Target, the HTH MarR-type domain-containing protein of Thermogymnomonas acidicola: MIAVLREGSDVEPINIWRLYSRTWKKWYRCVERNLSSLGLGVNDYSTIRILSEEGECNMAYLAEMLHVSQGWMTGLIDKLEERGLVRRVRGDEDRRVIKIAITDLGRQTFEKARETHMRFVEKSLKSFSKEELREFYRLIEKLSENIDEISQ

Starting design, a 70-residue minibinder: MTRAELADAALRQFKEAALDGKLEEAYKIARENIKEIFKDPKDKERAERWLKYLKAVYEDYKKNGFPPSF

Structure prediction before any mutation:
């Protein structure tokens, strides 16, 4: 059961975490549904976004950016390559180095997916004031920094 | 739908069920679905690749957690 914040009640830290977790699940399901018409999941989208914006990347870098295991990243790249969205290329200076490059079809697919995703992001934040958005960003950043400190 | 599209859908269903806290049941179902999709012996390599991918996602969820229902 999602805790409902009531006027005048104390907010227990565990209930903040439970609300965050359930809200993230809602977000994840919506994004997955929105991208599914293009045959993409969230990590598929993030992968072609990074490759489109940053150029060729090796597998380890992509896995680090997406916070997934290299086994997960390998399977994801295999899927995207089978669909023609990315391709493996050998490094110019060292042919043993394998990099991942986006294809023309991958770039076209990314542009369509980006439009769909940005519309959802804008709609999901429509009821927030500019002041609320600024504070929300600051509070999320603070939480992220706290987690980073614990994870060191 | 192509077989690759069917396999991708099976993986999406796995992720959805895992978000609801049914990780082990979802993994079993997804494995069975992928095996059925690529049951033709000519597809053995594709089946192995998809099963390895599914296993990697499952192991990540198992080790690092998805936000569980507490």
């Amino acid at each position: 059961m999602i805790a409902v914040l009531r006027e005048g009640s104390d907010v227990e830290p565990i209930n903040i975490w439970r609300l965050y977790s359930r809200t993230w699940k809602k977000w994840y399901r919506c994004v997955e549904r929105n991208l599914s018409s293009l045959g993409l999941g969230v990590n598929d989208y993030s992968t072609i976004r990074i490759l489109s914006e940053e150029g060729e990347c090796n597998m380890a870098y992509l896995a680090e950016m997406l916070h997934v295991s290299q086994g997960w990243m390998t399977g994801l790249i295999d899927k995207l390559e089978e669909r023609g969205l990315v391709r493996r290329v050998r490094g110019d200076e060292d042919r043993r180095v394998i990099k991942i490059a986006i294809t023309d079809l991958g770039r076209q697919t990314f542009e369509k997916a980006r439009e769909t995703h940005m519309r959802f992001v804008e709609k999901s934040l429509k009821s927030f004031s500019k002041e609320e958005l600024r504070e929300f960003y600051r509070l999320i950043e603070k939480l992220s920094e706290n987690i980073d400190e614990i994870s060191q | 739908m192509t077989r690759a599209e069917l396999a991708d859908a099976a993986l999406r269903q796995f992720k959805e069920a895992a978000l609801d806290g049914k990780l082990e049941e979802a993994y079993k179902i997804a494995r069975e679905n992928i095996k059925e999709i690529f049951k033709d012996p000519k597809d053995k390599e594709r089946a192995e690749r998809w099963l390895k991918y599914l296993k990697a996602v499952y192991e990540d969820y198992k080790k690092n957690g998805f936000p569980p229902s507490f």

The site spanned a helical stretch of the target bearing Trp24, Lys25, Tyr28 and Arg29, a loop from His67 to Ser69, and the following helix, with Gly71, Trp72, Lys79 and Glu82. The binder faced it mainly with helices 1 and 3 and its C-terminal loop. All structures and binding outcomes were predictions from modelled interfaces, not measurements. Each round mutated the best binder so far, termed the reference.

## Round 1

Phe66Met was predicted to leave binding essentially as it was. In the binder's C-terminal loop, phenylalanine had rested against target Trp24, which methionine only grazed. That ring contact appeared dispensable, and the starting design remained the reference.

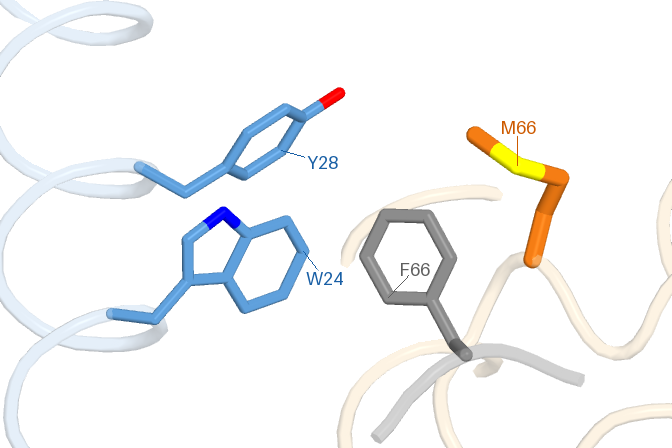
Phe66Met near target Trp24 and Tyr28, with the old side chain gray, the new one orange and target residues blue. The close-ups each come from a single predicted structure, whose polar contacts are dashed; some don't hold up in repeat predictions, and the text doesn't count them.

## Round 2

The computed binding verdict on Arg12His was unfavorable. Arginine in helix 1 had only brushed target Glu32 and Ser36; histidine packed against both and hydrogen-bonded to Glu32. Elsewhere, binder Glu16 gained a salt bridge to target Arg33, while binder Leu19 left target Trp24. Losing that packing, or the positive charge near Glu32, may have outweighed the gains. Arg12 was kept.

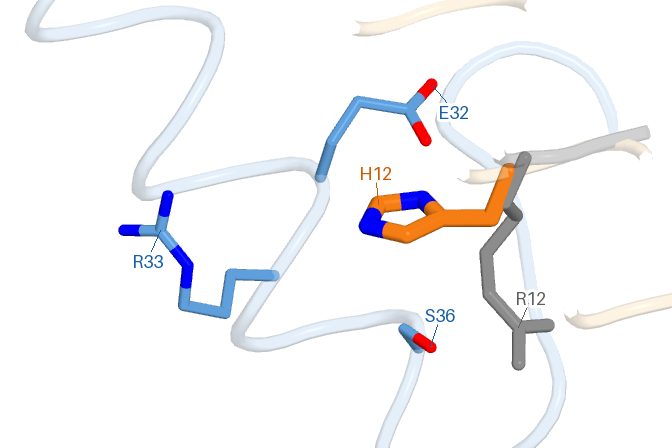
Arg12His with target Glu32, Arg33 and Ser36.

## Round 3

With Lys15Met, Asp60Gln and Pro68Gly, the binder's predicted affinity rose. Met15 in helix 1 settled onto target Trp72, which lysine had scarcely reached. In helix 3, Asp60 had engaged target Ser69 and Trp72; the longer, neutral Gln60 hydrogen-bonded to the backbone of target His67 and Ser69 and packed on Val68 and Trp72. Loop residue 68 exchanged one glancing contact for others. No mutation could be credited alone, and all three entered the reference.

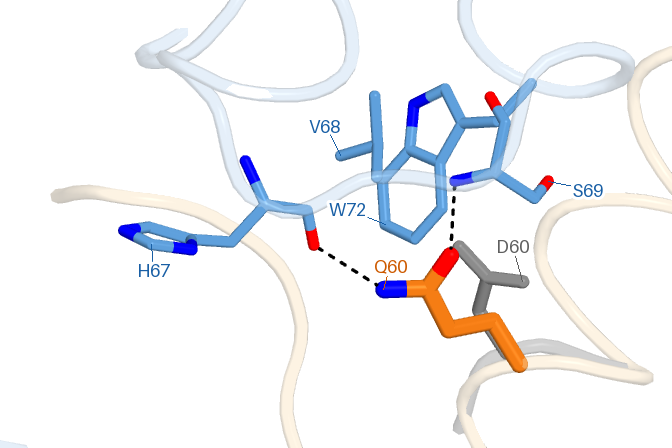
Asp60Gln with target His67, Val68, Ser69 and Trp72.

## Round 4

Glu16Met, Arg46Leu and Tyr61His together diminished modelled affinity. Met16 in helix 1 traded a salt bridge with target Arg29 for packing on Tyr28 and Glu32. In helix 3, Leu46 lost the salt bridge to target Glu82, while His61 stayed on Trp72. Binder Arg12 newly paired with target Glu32, but this apparently did not offset the lost charge pairs or the smaller ring. The set was discarded.

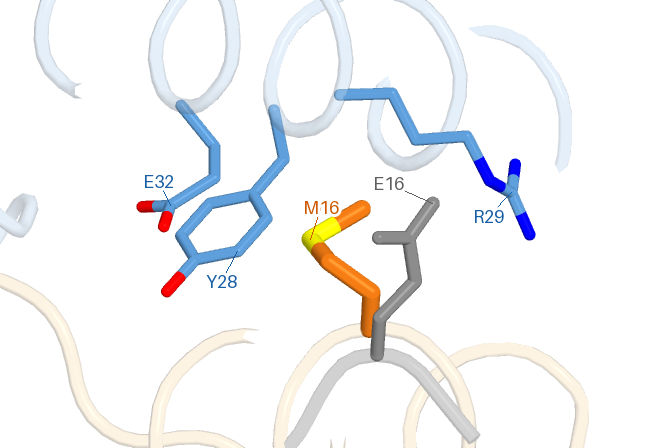
Glu16Met with target Tyr28, Arg29 and Glu32.

## Round 5

The Tyr53Asp mutant was expected to bind far less avidly than the reference. The tyrosine, in helix 3, had lain across target Gly75, Leu76 and Lys79, and no reliable pose emerged without it. A short carboxylate probably could not cover the surface left open by the glycine. Tyr53 stayed.

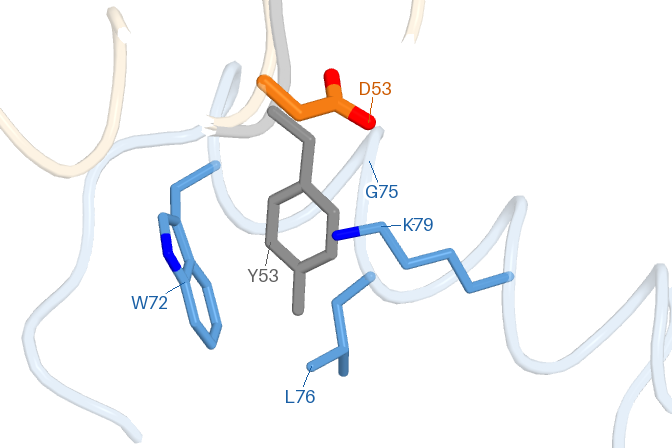
Tyr53Asp with target Trp72, Gly75, Leu76 and Lys79.

## Round 6

Asp8Gly, Tyr61Phe and Ser69Ile rendered the binder much less potent in the prediction. Asp8 in helix 1 had formed a salt bridge with target Lys79, despite lying near the like-charged Asp44. Tyr61 had packed on target Trp72, and binder loop residue Ser69 had made a backbone hydrogen bond with target Leu66. The mutant could not be placed with confidence, leaving the cause unresolved, and was dropped.

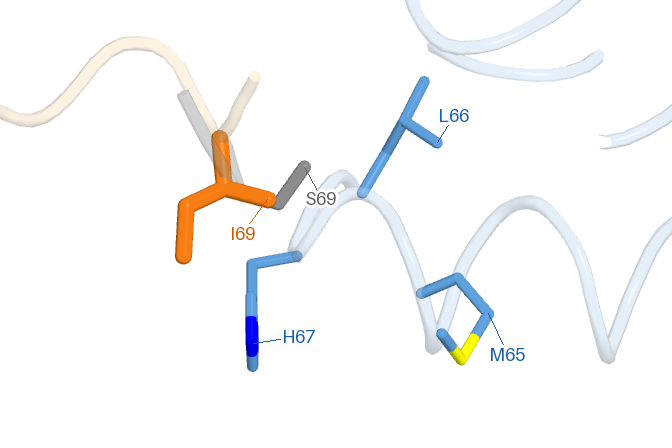
Ser69Ile with target Met65, Leu66 and His67.

## Round 7

Phe70Gln boosted predicted binding. The binder's terminal phenylalanine had packed on target Trp27 and made a backbone hydrogen bond to Trp24, whereas glutamine formed no lasting contact. The contacts did not explain the gain, although a polar terminus may better suit exposure to solvent. Gln70 joined the reference.

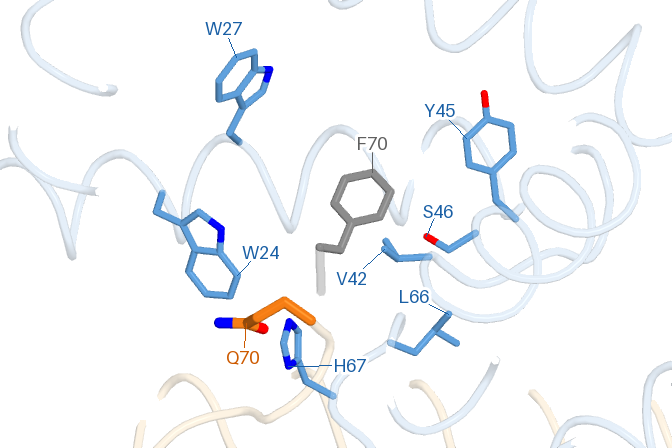
Phe70Gln with nearby target residues, including Trp24, Trp27 and Leu66.

## Round 8

For Ser69Asn, the computed verdict was little change. Binder residue 69 no longer engaged the target in the reference, and asparagine did not either, consistent with a neutral exchange of small polar residues. Serine was retained.

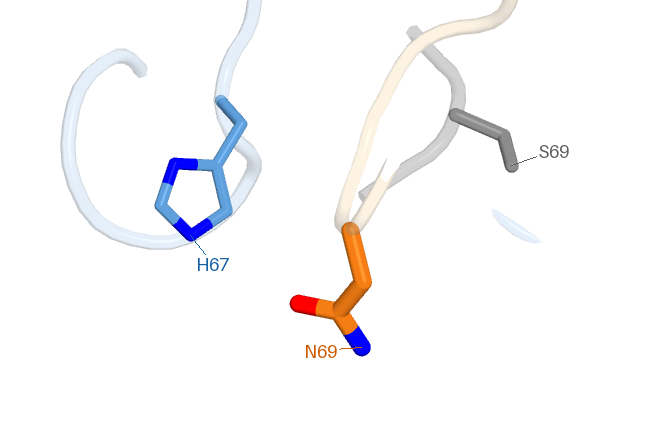
Ser69Asn near target His67, with the old binder laid onto the new pose.

## Round 9

When the binder carried Leu19Phe, its expected affinity fell. Leucine in helix 1 had packed on target Trp24 and Tyr28, with a backbone hydrogen bond to Lys25. Phenylalanine lay against Lys25 and Arg29 instead, and binder Glu16 lost its salt bridge to Arg29. The rigid ring seemed to fit less well, and Leu19 stayed.

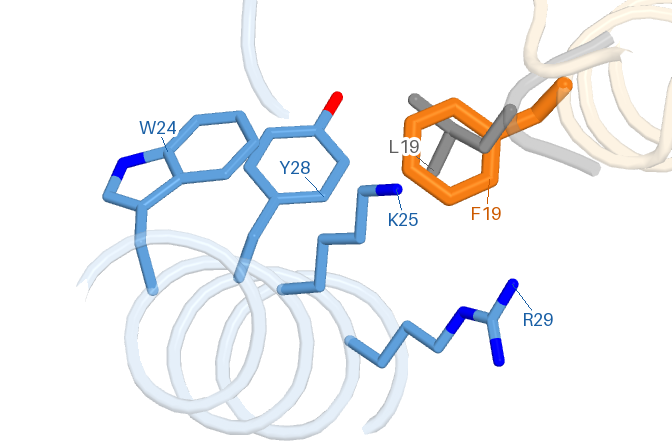
Leu19Phe with target Trp24, Lys25, Tyr28 and Arg29.

## Round 10

Modelled affinity was greatly diminished by Glu16Ala, Gln60Asp and Gln70Phe. Ala16 could not pair with target Arg29, Asp60 returned to target Ser69 and gave up His67 and Val68, and Phe70 found no stable partner. The set removed a salt bridge and reversed two accepted mutations, so the loss could not be apportioned. None was adopted.

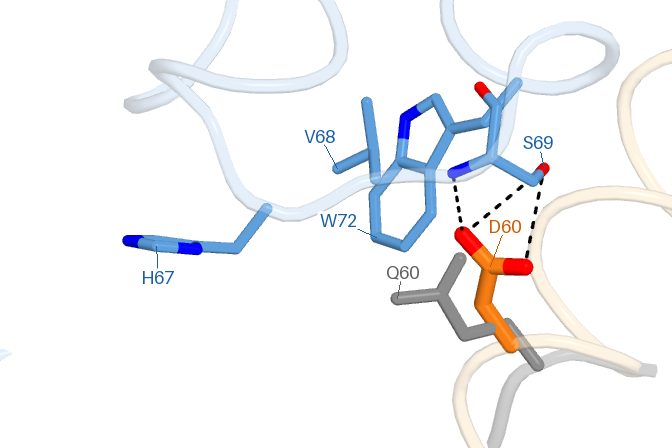
Gln60Asp with target His67, Val68, Ser69 and Trp72.

## Round 11

The Gln60Tyr mutant was predicted to bind much less avidly. Tyrosine kept the hydrogen bond to the target His67 backbone and packed on His67, Val68 and Trp72, but lost the bond to Ser69. The ring's packing apparently could not replace the polar fit of the amide. Gln60 remained.

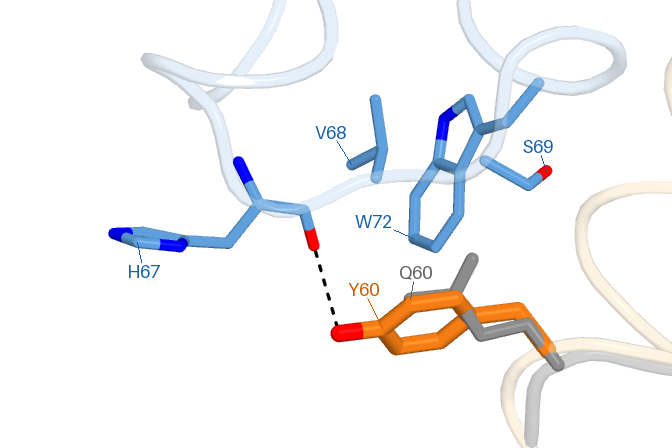
Gln60Tyr with target His67, Val68, Ser69 and Trp72.

## Round 12

Gln60Glu made the binder far less potent in the model. Glutamate still packed on target Trp72 but no longer bonded to the His67 and Ser69 backbone. It matches glutamine in size but lacks the amide hydrogens, suggesting that hydrogen-bond donation mattered here. The reference was unchanged.

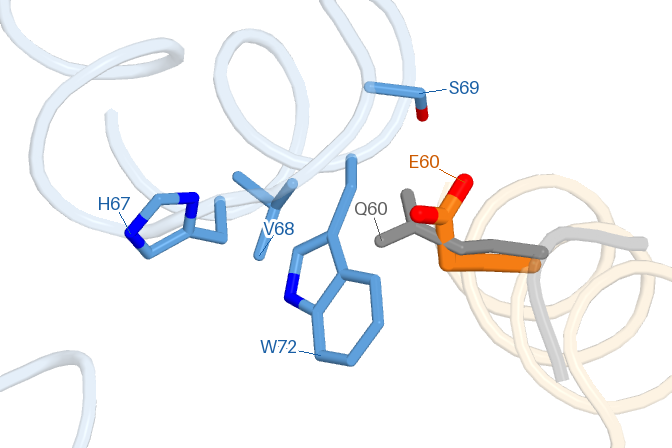
Gln60Glu with target His67, Val68, Ser69 and Trp72.

## Round 13

What Glu16Asp did was strengthen predicted binding. Aspartate preserved the salt bridge to target Arg29, and a backbone hydrogen bond to that residue appeared. The shorter acid may have drawn the arginine closer to helix 1. Asp16 was carried forward.

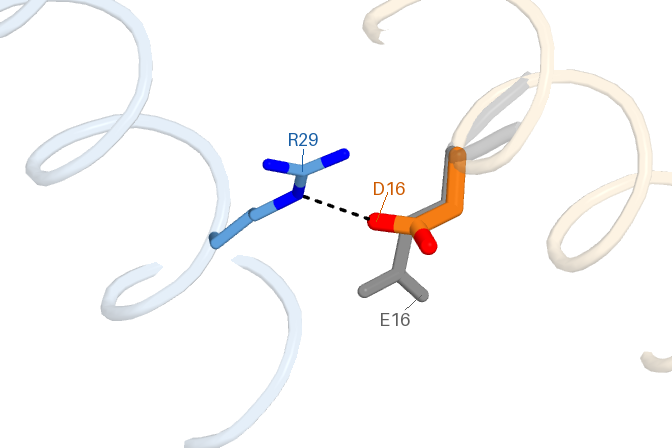
Glu16Asp with target Arg29.

## Round 14

The verdict on Ile29Thr was that computed binding held about steady. This helix 2 position made no persistent target contact with either side chain, which probably explained the indifference. Isoleucine was kept.

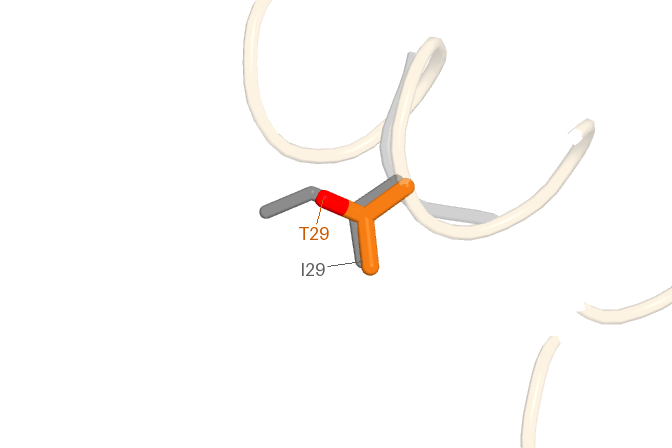
Ile29Thr, with no target residue close enough to be drawn.

## Round 15

With Leu19Phe, now alongside Asp16, predicted affinity fell sharply. Phenylalanine packed on target Trp24, Lys25 and Arg29, but leucine's contact with Tyr28 and backbone bond to Lys25 were gone. Binder Asp16 also lost its backbone bond to Arg29, suggesting that the ring disturbed its neighbor. The mutation was rejected.

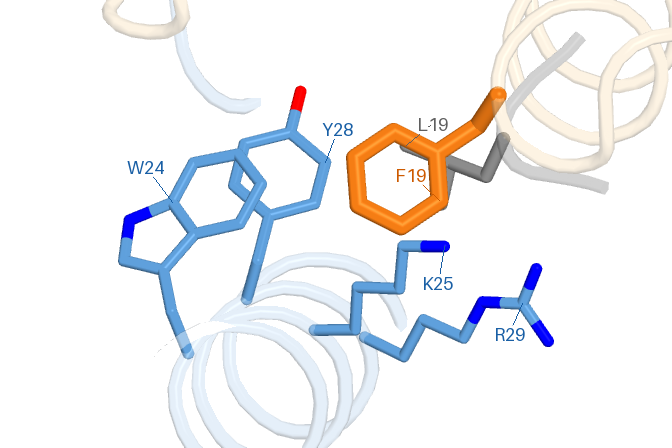
Leu19Phe with target Trp24, Lys25, Tyr28 and Arg29.

## Round 16

Asp16Ala, Lys22Arg and Phe66Pro left modelled affinity far below that of the reference. Ala16 lost all contact with target Arg29, while binder loop residue 22 remained off the interface. Pro66 and binder Leu19 both lost hold of target Trp24, although binder Arg12 gained a hydrogen bond to target Ser36. The losses at Arg29 and Trp24 were plausible but inseparable causes. The set was discarded.

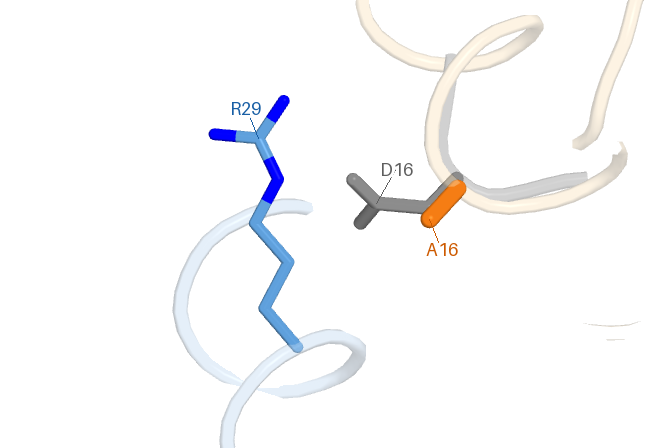
Asp16Ala with target Arg29.

## Round 17

The Glu25Ser mutant was expected to bind about as well as the reference. Neither side chain reached the target from helix 2, and new packing of binder Arg49 on target Asp78 brought no evident benefit. Glu25 stayed.

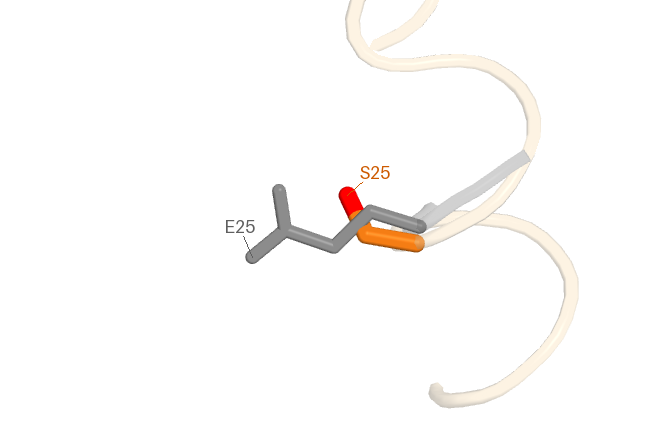
Glu25Ser, with no target residue close enough to be drawn.

## Round 18

Arg3Lys, Leu19Phe and Asn33Lys reduced the binder's predicted potency. Positions 3 and 33, in helices 1 and 2, stayed clear of the target. Phe19 packed on target Trp24, Lys25, Tyr28 and Arg29, but the backbone bond to Lys25 vanished and binder Phe66 left Trp24. Given rounds 9 and 15, Phe19 was the likeliest cause. None was retained.

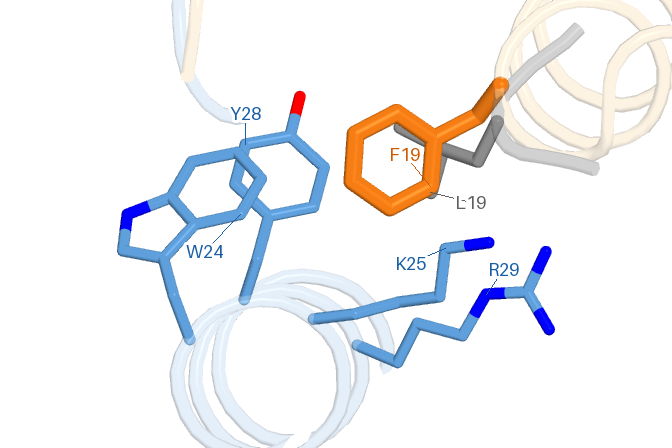
Leu19Phe with target Trp24, Lys25, Tyr28 and Arg29.

## Round 19

Ala56Thr greatly reduced computed binding. Alanine in helix 3 had sat against target Gly71 and Trp72, whereas threonine touched only Gly71. A branched side chain probably did not fit this close approach of helices. Ala56 remained.

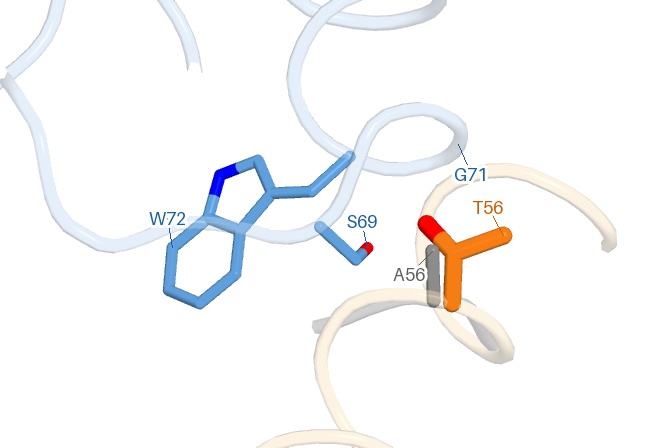
Ala56Thr with target Ser69, Gly71 and Trp72.

## Final design and target preferences

The best design, from round 13, carried Lys15Met, Glu16Asp, Asp60Gln, Pro68Gly and Phe70Gln. It had a confidently modelled interface and was predicted to bind far better than the starting design.

Final sequence: MTRAELADAALRQFMDAALDGKLEEAYKIARENIKEIFKDPKDKERAERWLKYLKAVYEQYKKNGFPGSQ

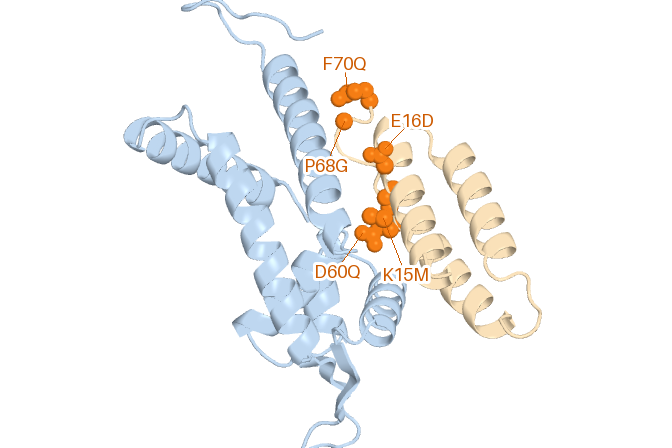
The final complex, with the target pale blue, the binder pale orange and side chains that differ from the start as orange spheres.

The predictions favored close packing around target Trp72, supplied by binder Met15, Tyr53, Ala56, Val57, Gln60 and Tyr61. Position 53 suited an aromatic ring, position 56 a very small side chain, and position 60 a neutral amide able to bond to the target loop backbone. On the other target helix, they favored a short acid at binder position 16 against Arg29 and leucine at 19 against Trp24 and Tyr28. Further salt bridges joined binder Asp8, Asp20 and Arg46 to target Lys79, Arg29 and Glu82, respectively, although none was tested alone.

Changes to avoid, according to the predictions, were His12, Phe19, Asp53, Thr56, and Tyr60 or Glu60 in the binder; every set that removed the acid at 16 also fared worse. The C-terminus did better with glutamine than phenylalanine, while positions 25, 29, 66 and 69 tolerated the single substitutions tried.